A histidine in a loop just beyond a helix is the landmark of this site on a Fido domain-containing protein from the Patescibacteria group. The binder was a 76-residue minibinder. All structures and binding effects described here were computed, not measured.

Target: MPKYLSEAEILLIHSRVVDETGGLHGIRDWNAIQSVVGQPQQAVFGEELYPTLFLKAAVYARNIIAHHPFLDGNKRTGITVASVFLSDNGYAIEAKDGEFYELALRIAEDKLEYAEIAEWFESRTTKVRVAKPRGKRKKS

Starting design: SEEEREKYREELKQTIKSLYIYIQIAEAIIEEIEEEGDDPDEVPVAGLNYSELKRLLRTLVRRWREAVEKYRERFQ

The binder's first helix lay along the target loop holding H25, its second helix faced target R16 and D19, and the loop between them reached the target's basic tail, around K132 to R137. Each variant was compared with the parent, the best design up to that point. Swaps always refer to binder residues.

## Variant 1

S18T+L48I changed a first-helix serine that touched target G26 and hydrogen-bonded to the I27 backbone, and a loop leucine resting on target R16. The prediction placed it far below the parent. No reliable pose emerged, so neither newly β-branched side chain could be blamed.

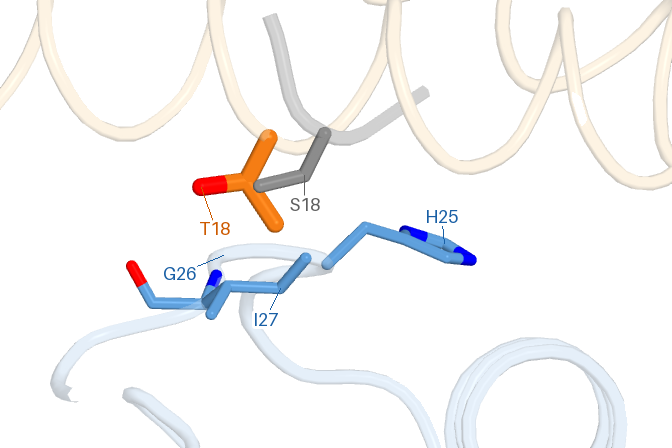
S18T on the parent's pose near target H25, G26 and I27, with the old side chain gray, the new one orange and target residues blue. Each close-up shows one of several predicted models, with close polar atoms joined by dashes; the discussion ignores those that don't recur across predictions.

## Variant 2

S18N+L19E replaced the same serine and the neighboring leucine, which lay against target H25. With these swaps, the computed verdict was a large impairment. N18 bonded to the backbone of target H25 and lost I27, while E19 still touched H25. The shifted hydrogen bond, or a charge replacing a hydrophobic contact, may have been the cost.

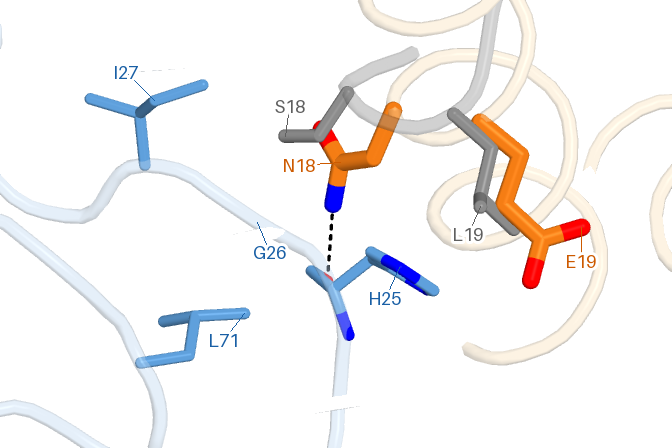
S18N+L19E beside target H25, G26, I27 and L71.

## Variant 3

E32P+D41G altered a first-helix position with no lasting target contact and a loop residue whose backbone paired with target K132. The modelled interface became much weaker. The binder found no dependable placement; proline may have disrupted the helix, or glycine loosened the loop.

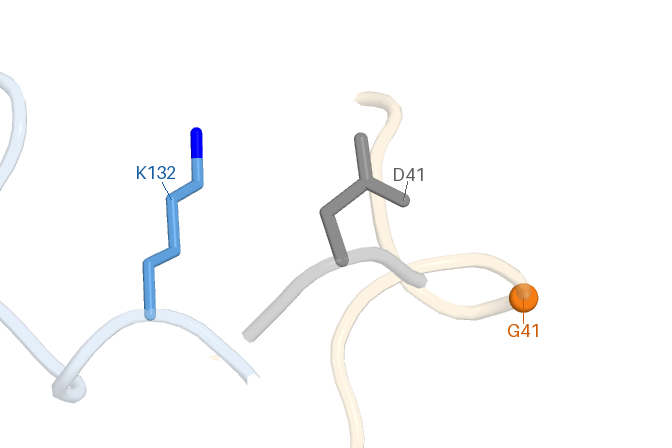
D41G on the parent's pose beside target K132.

## Variant 4

I21F+D39E+L60N changed I21, which sat on target W30; D39, salt-bridged to target K132 and R137; and second-helix L60, which grazed target S15 and H25. The variant was predicted to be strongly affinity-reducing. Its pose was uncertain, leaving the three swaps inseparable.

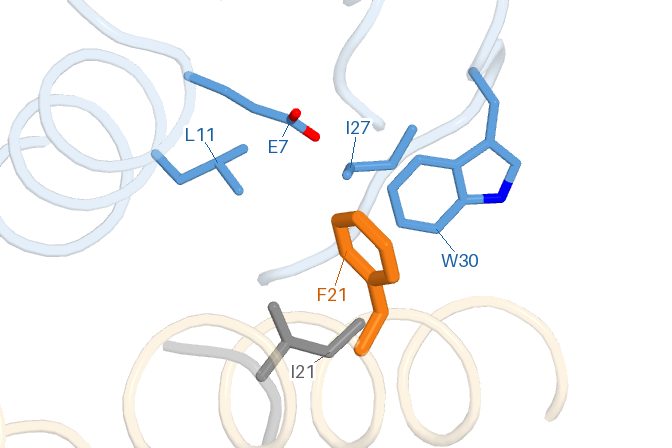
I21F among target E7, L11, I27 and W30.

## Variant 5

E32R+E36F+R55K swapped two helical residues without steady partners, along with E36, which leaned on target K136. Modelling put it well beneath the parent. No trustworthy pose resulted, though losing two acids near the target's basic tail plausibly hurt.

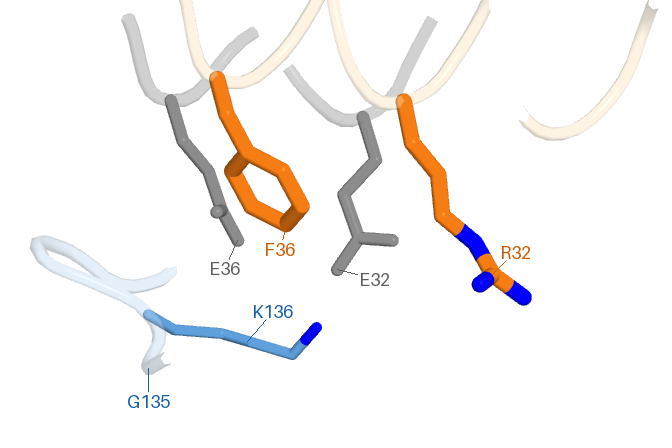
E36F and E32R on the parent's pose, with target G135 and K136.

## Variant 6

E11Q+E42K changed first-helix E11, against target L24, and loop E42, which touched target K132 and salt-bridged to R134. The predicted result was impaired binding. Q11 kept its contact, but K42 lost the salt bridge, and binder D39 lost both of its own. A positive charge probably suited the basic tail poorly.

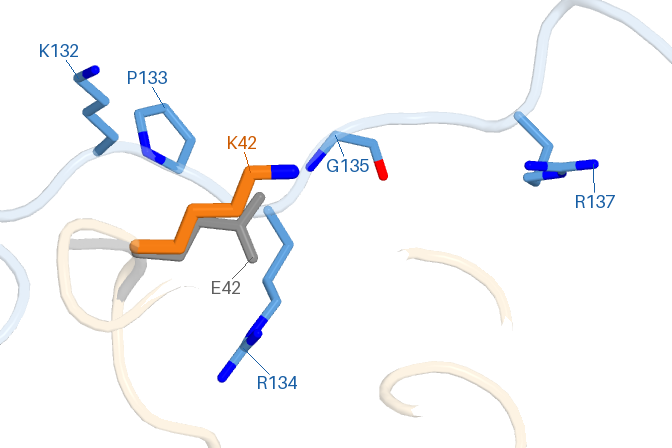
E42K beside target K132, R134 and R137.

## Variant 7

E42K+R63K combined that charge reversal with a swap of second-helix R63, which bridged to target D19 and touched H25. The interface was computed to weaken greatly. The lysines still touched target R134 and H25 respectively, but neither formed a salt bridge. Lysine apparently could not reproduce arginine's pairing with D19.

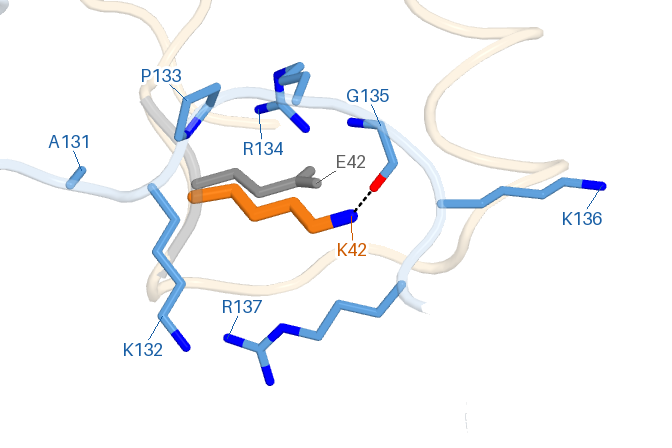
E42K along the target tail from A131 to R137.

## Variant 8

E36A+E42N removed the acids that met target K136 and R134. The prediction classed it as sharply affinity-reducing. Both new residues only brushed the tail, and binder D39 lost its salt bridges. No positive charge was added this time, suggesting that the acids themselves were useful.

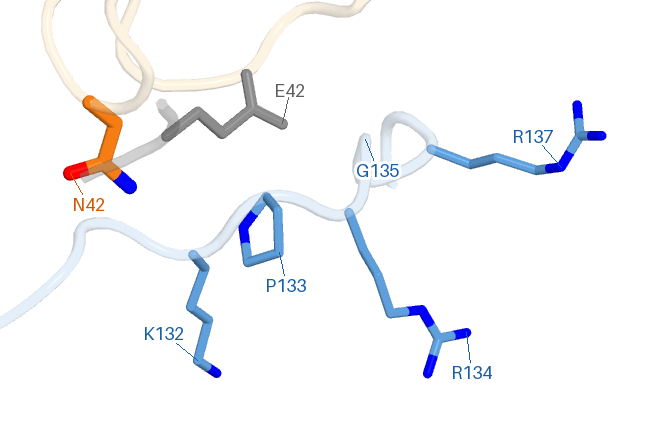
E42N near target K132, R134 and R137.

## Variant 9

L19I+E32D reshaped the leucine on target H25 and shortened an acid with no steady partner. It came out far below the parent in the prediction. I19 still touched H25, while binder E11 left target L24 and binder D39 lost its bridge to target K132. These distant changes did not clearly explain so large a drop.

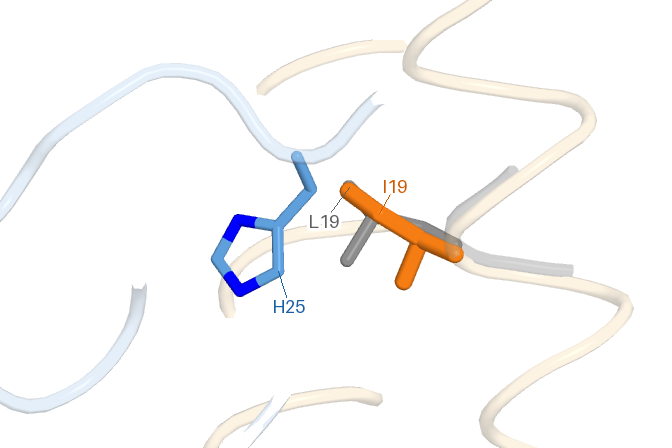
L19I against target H25.

## Variant 10

Y8E+S18T+T59S changed first-helix Y8, which had no steady contact; S18, on target G26 and I27; and second-helix T59, resting on target D19. The computed verdict was improvement, and this became the parent.

E8 also lacked a partner. T18 lost the backbone hydrogen bond but spread across target H25, G26 and I27, and S59 hydrogen-bonded to target D19. Broader packing and the new bond may have helped, although binder D39 lost its bridge to target R137. S18T had also been in variant 1, so its effect seemed to depend on the accompanying swaps.

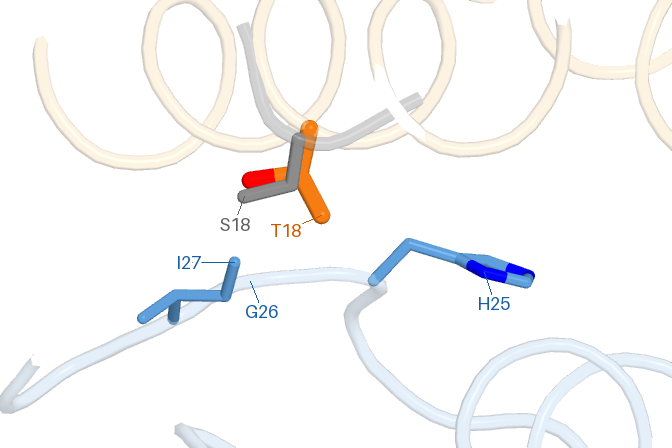
S18T beside target H25, G26 and I27.

## Variant 11

E11K+E36Q+D39G took away three acids: one on target L24, one skimming the tail and one bridged to target K132. The predicted interface became far weaker. No pose was convincing, and reduced attraction to the basic tail was one possible cause.

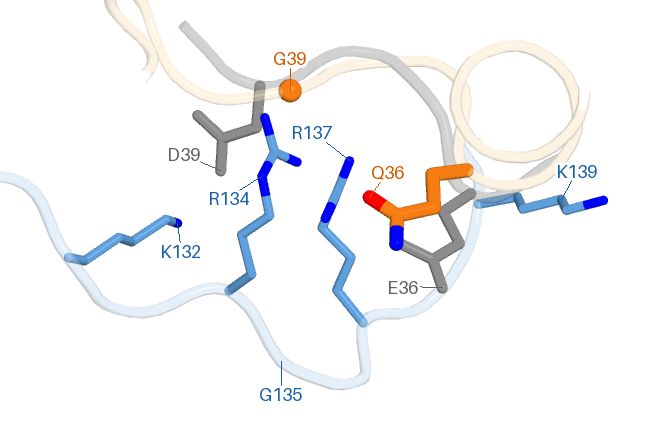
E36Q and D39G on the parent's pose near target K132, R134 and R137.

## Variant 12

Y22H+G47E replaced a first-helix tyrosine that lay on target L11, H14 and S15 and hydrogen-bonded to H14, plus a loop glycine grazing target R16 and V84. It was modelled as strongly affinity-reducing. The placement was unresolved; histidine may have been too short, or the loop may have needed glycine's flexibility.

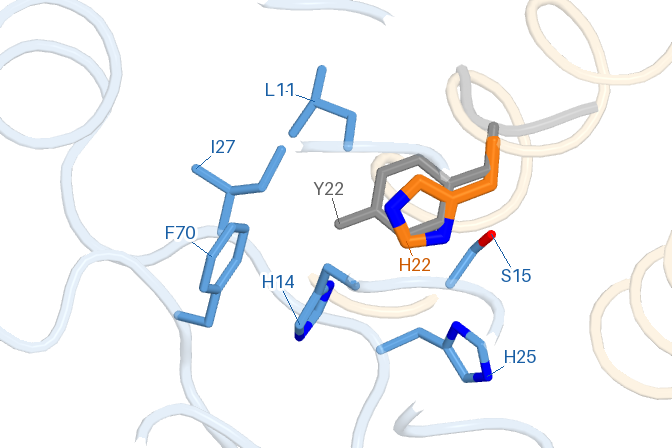
Y22H among target L11, H14, S15 and H25.

## Variant 13

I21A+E36P+D38Y changed the isoleucine on target W30, a helical acid skimming the tail and a loop acid without a steady partner. The calculation placed it far under the parent. A21 no longer reached W30. Y38 met target G135, but binder D41 and V43 lost backbone bonds to target K132 and R134. Lost hydrophobic packing and a disturbed loop probably both contributed.

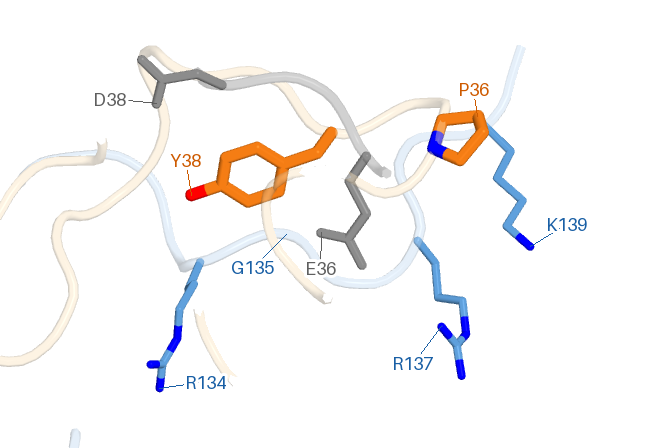
E36P and D38Y near target R134, G135, R137 and K139.

## Variant 14

T18S+S59T restored the starting residues in place of the threonine on the target's H25 loop and the serine bonded to target D19. The predicted verdict was severe impairment. S18 regained its bond to the target I27 backbone but left H25, and T59 touched D19 without a hydrogen bond. Since binder E8 remained, the earlier gain appeared to require T18, S59 or both.

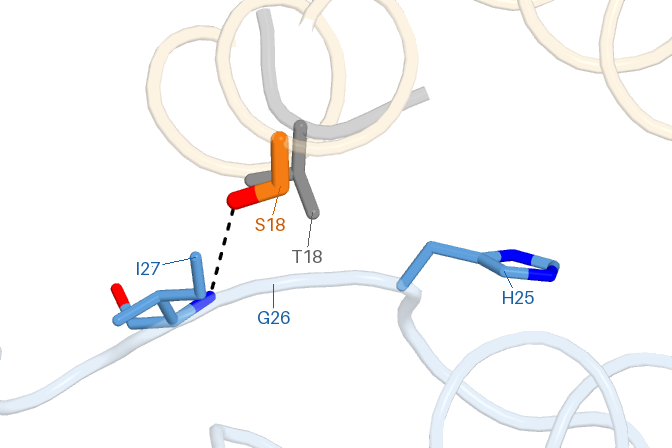
T18S beside target H25, G26 and I27.

## Variant 15

I29M+D39E+L53P altered two helical residues that grazed target L12 and the aspartate bridged to target K132. The interface was predicted to become much weaker. No reliable complex emerged, with a proline in the second helix one plausible culprit.

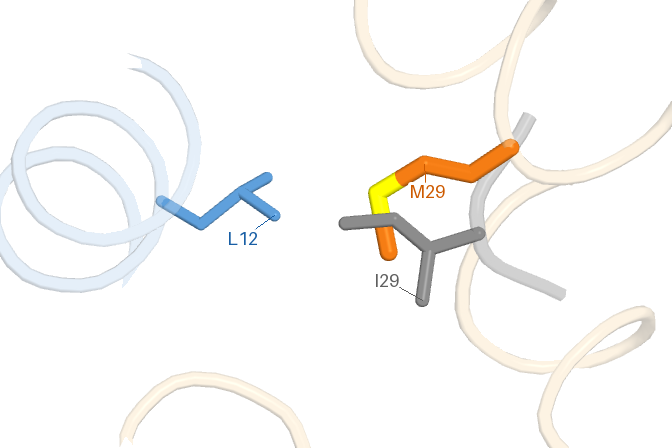
I29M near target L12.

## Variant 16

E11D+E36D+L60F shortened the acids at target L24 and near the tail, and enlarged the leucine on target S15. It was computed to be heavily affinity-reducing. The pose was doubtful; aspartate's poorer helix propensity or crowding by phenylalanine could have been responsible.

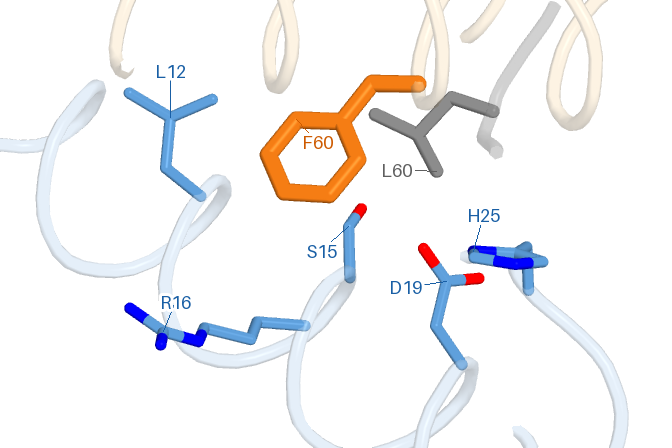
L60F near target L12, S15, R16, D19 and H25.

## Variant 17

Q14I+I29V changed two first-helix residues: a glutamine that bonded to the target I27 backbone and touched L71, and an isoleucine grazing target L12. The prediction placed it above the parent, and both swaps were carried forward.

I14 packed against target G26 and L71, while V29 still only grazed L12. Binder T15 now touched target H25, and binder T18 hydrogen-bonded to the I27 backbone. Hydrophobic packing at position 14, with T18 supplying the bond, was a likely explanation, though neither swap was tested alone.

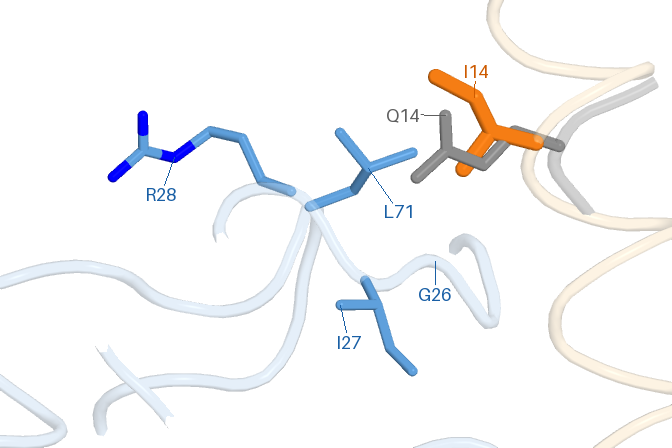
Q14I beside target G26, I27, R28 and L71.

## Variant 18

I14L+E42Y+L48R replaced the isoleucine on target G26 and L71, the acid bridged to target R134 and the leucine on target R16. The modelled verdict was a large impairment. No pose held up. Removing the acid and setting arginine against arginine looked unfavorable, so little could be inferred about I14L.

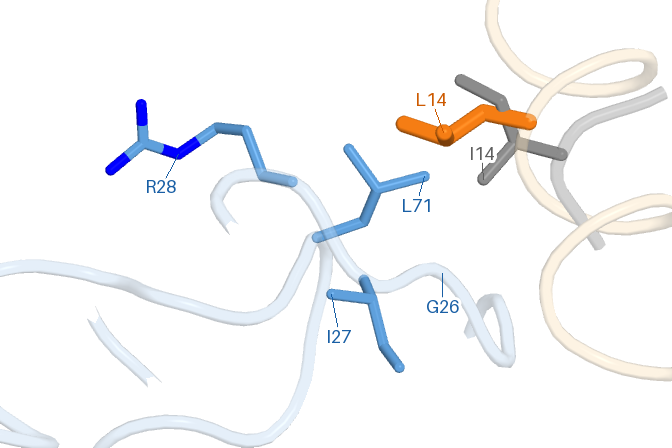
I14L beside target G26, I27, R28 and L71.

## Variant 19

R9K+L48I changed a first-helix residue without a steady partner and the leucine on target R16. The predicted interface was neither clearly stronger nor weaker, and the parent was kept. I48 touched target L12 as well as R16, and binder E52 bridged to R16, but binder D39, D41 and E42 lost contacts with target K132. The gains and losses may have cancelled.

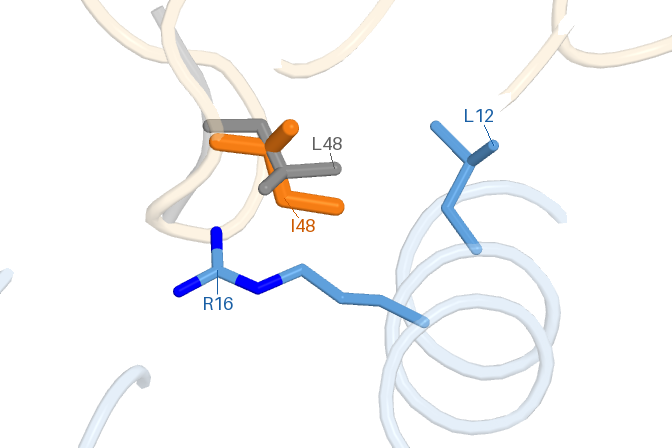
L48I beside target L12 and R16.

## What the predictions favored

The best design was variant 17, which carried Y8E+Q14I+S18T+I29V+T59S and was predicted to bind better than the start.

Final design: SEEEREKEREELKITIKTLYIYIQIAEAVIEEIEEEGDDPDEVPVAGLNYSELKRLLRSLVRRWREAVEKYRERFQ

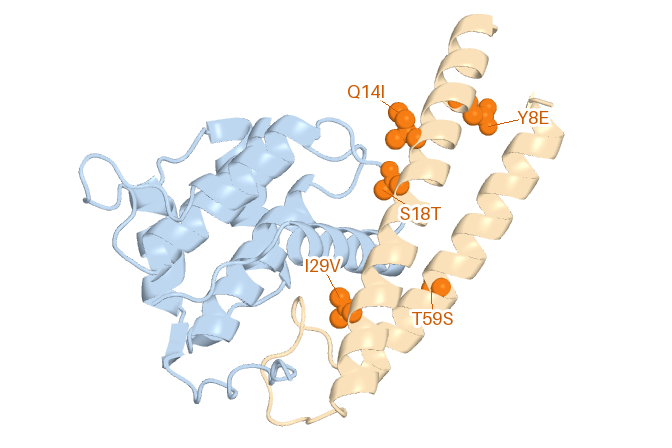
The final complex, with the target pale blue, the binder pale orange and the changed side chains as orange spheres.

Against the target's H25 loop and L71, the predictions favored close packing from binder I14, T18 and L19, with a hydrogen bond to the I27 backbone. Further along, binder I21 and I25 supplied hydrophobic cover for target W30, L11 and L12, and binder Y22 offered a ring and a hydroxyl to target H14. Target D19 suited a small hydrogen-bond donor at binder position 59 and arginine at 63, while target R16 accepted leucine or isoleucine at 48. The basic tail favored acids at binder positions 39 and 42, with backbone pairing through 41 and 43.

Variants that removed tail-facing acids, put proline in a helix or shrank binder I21 or Y22 were all predicted to bind worse, making those changes ones to avoid. Because swaps always came in groups, these preferences remained inferences.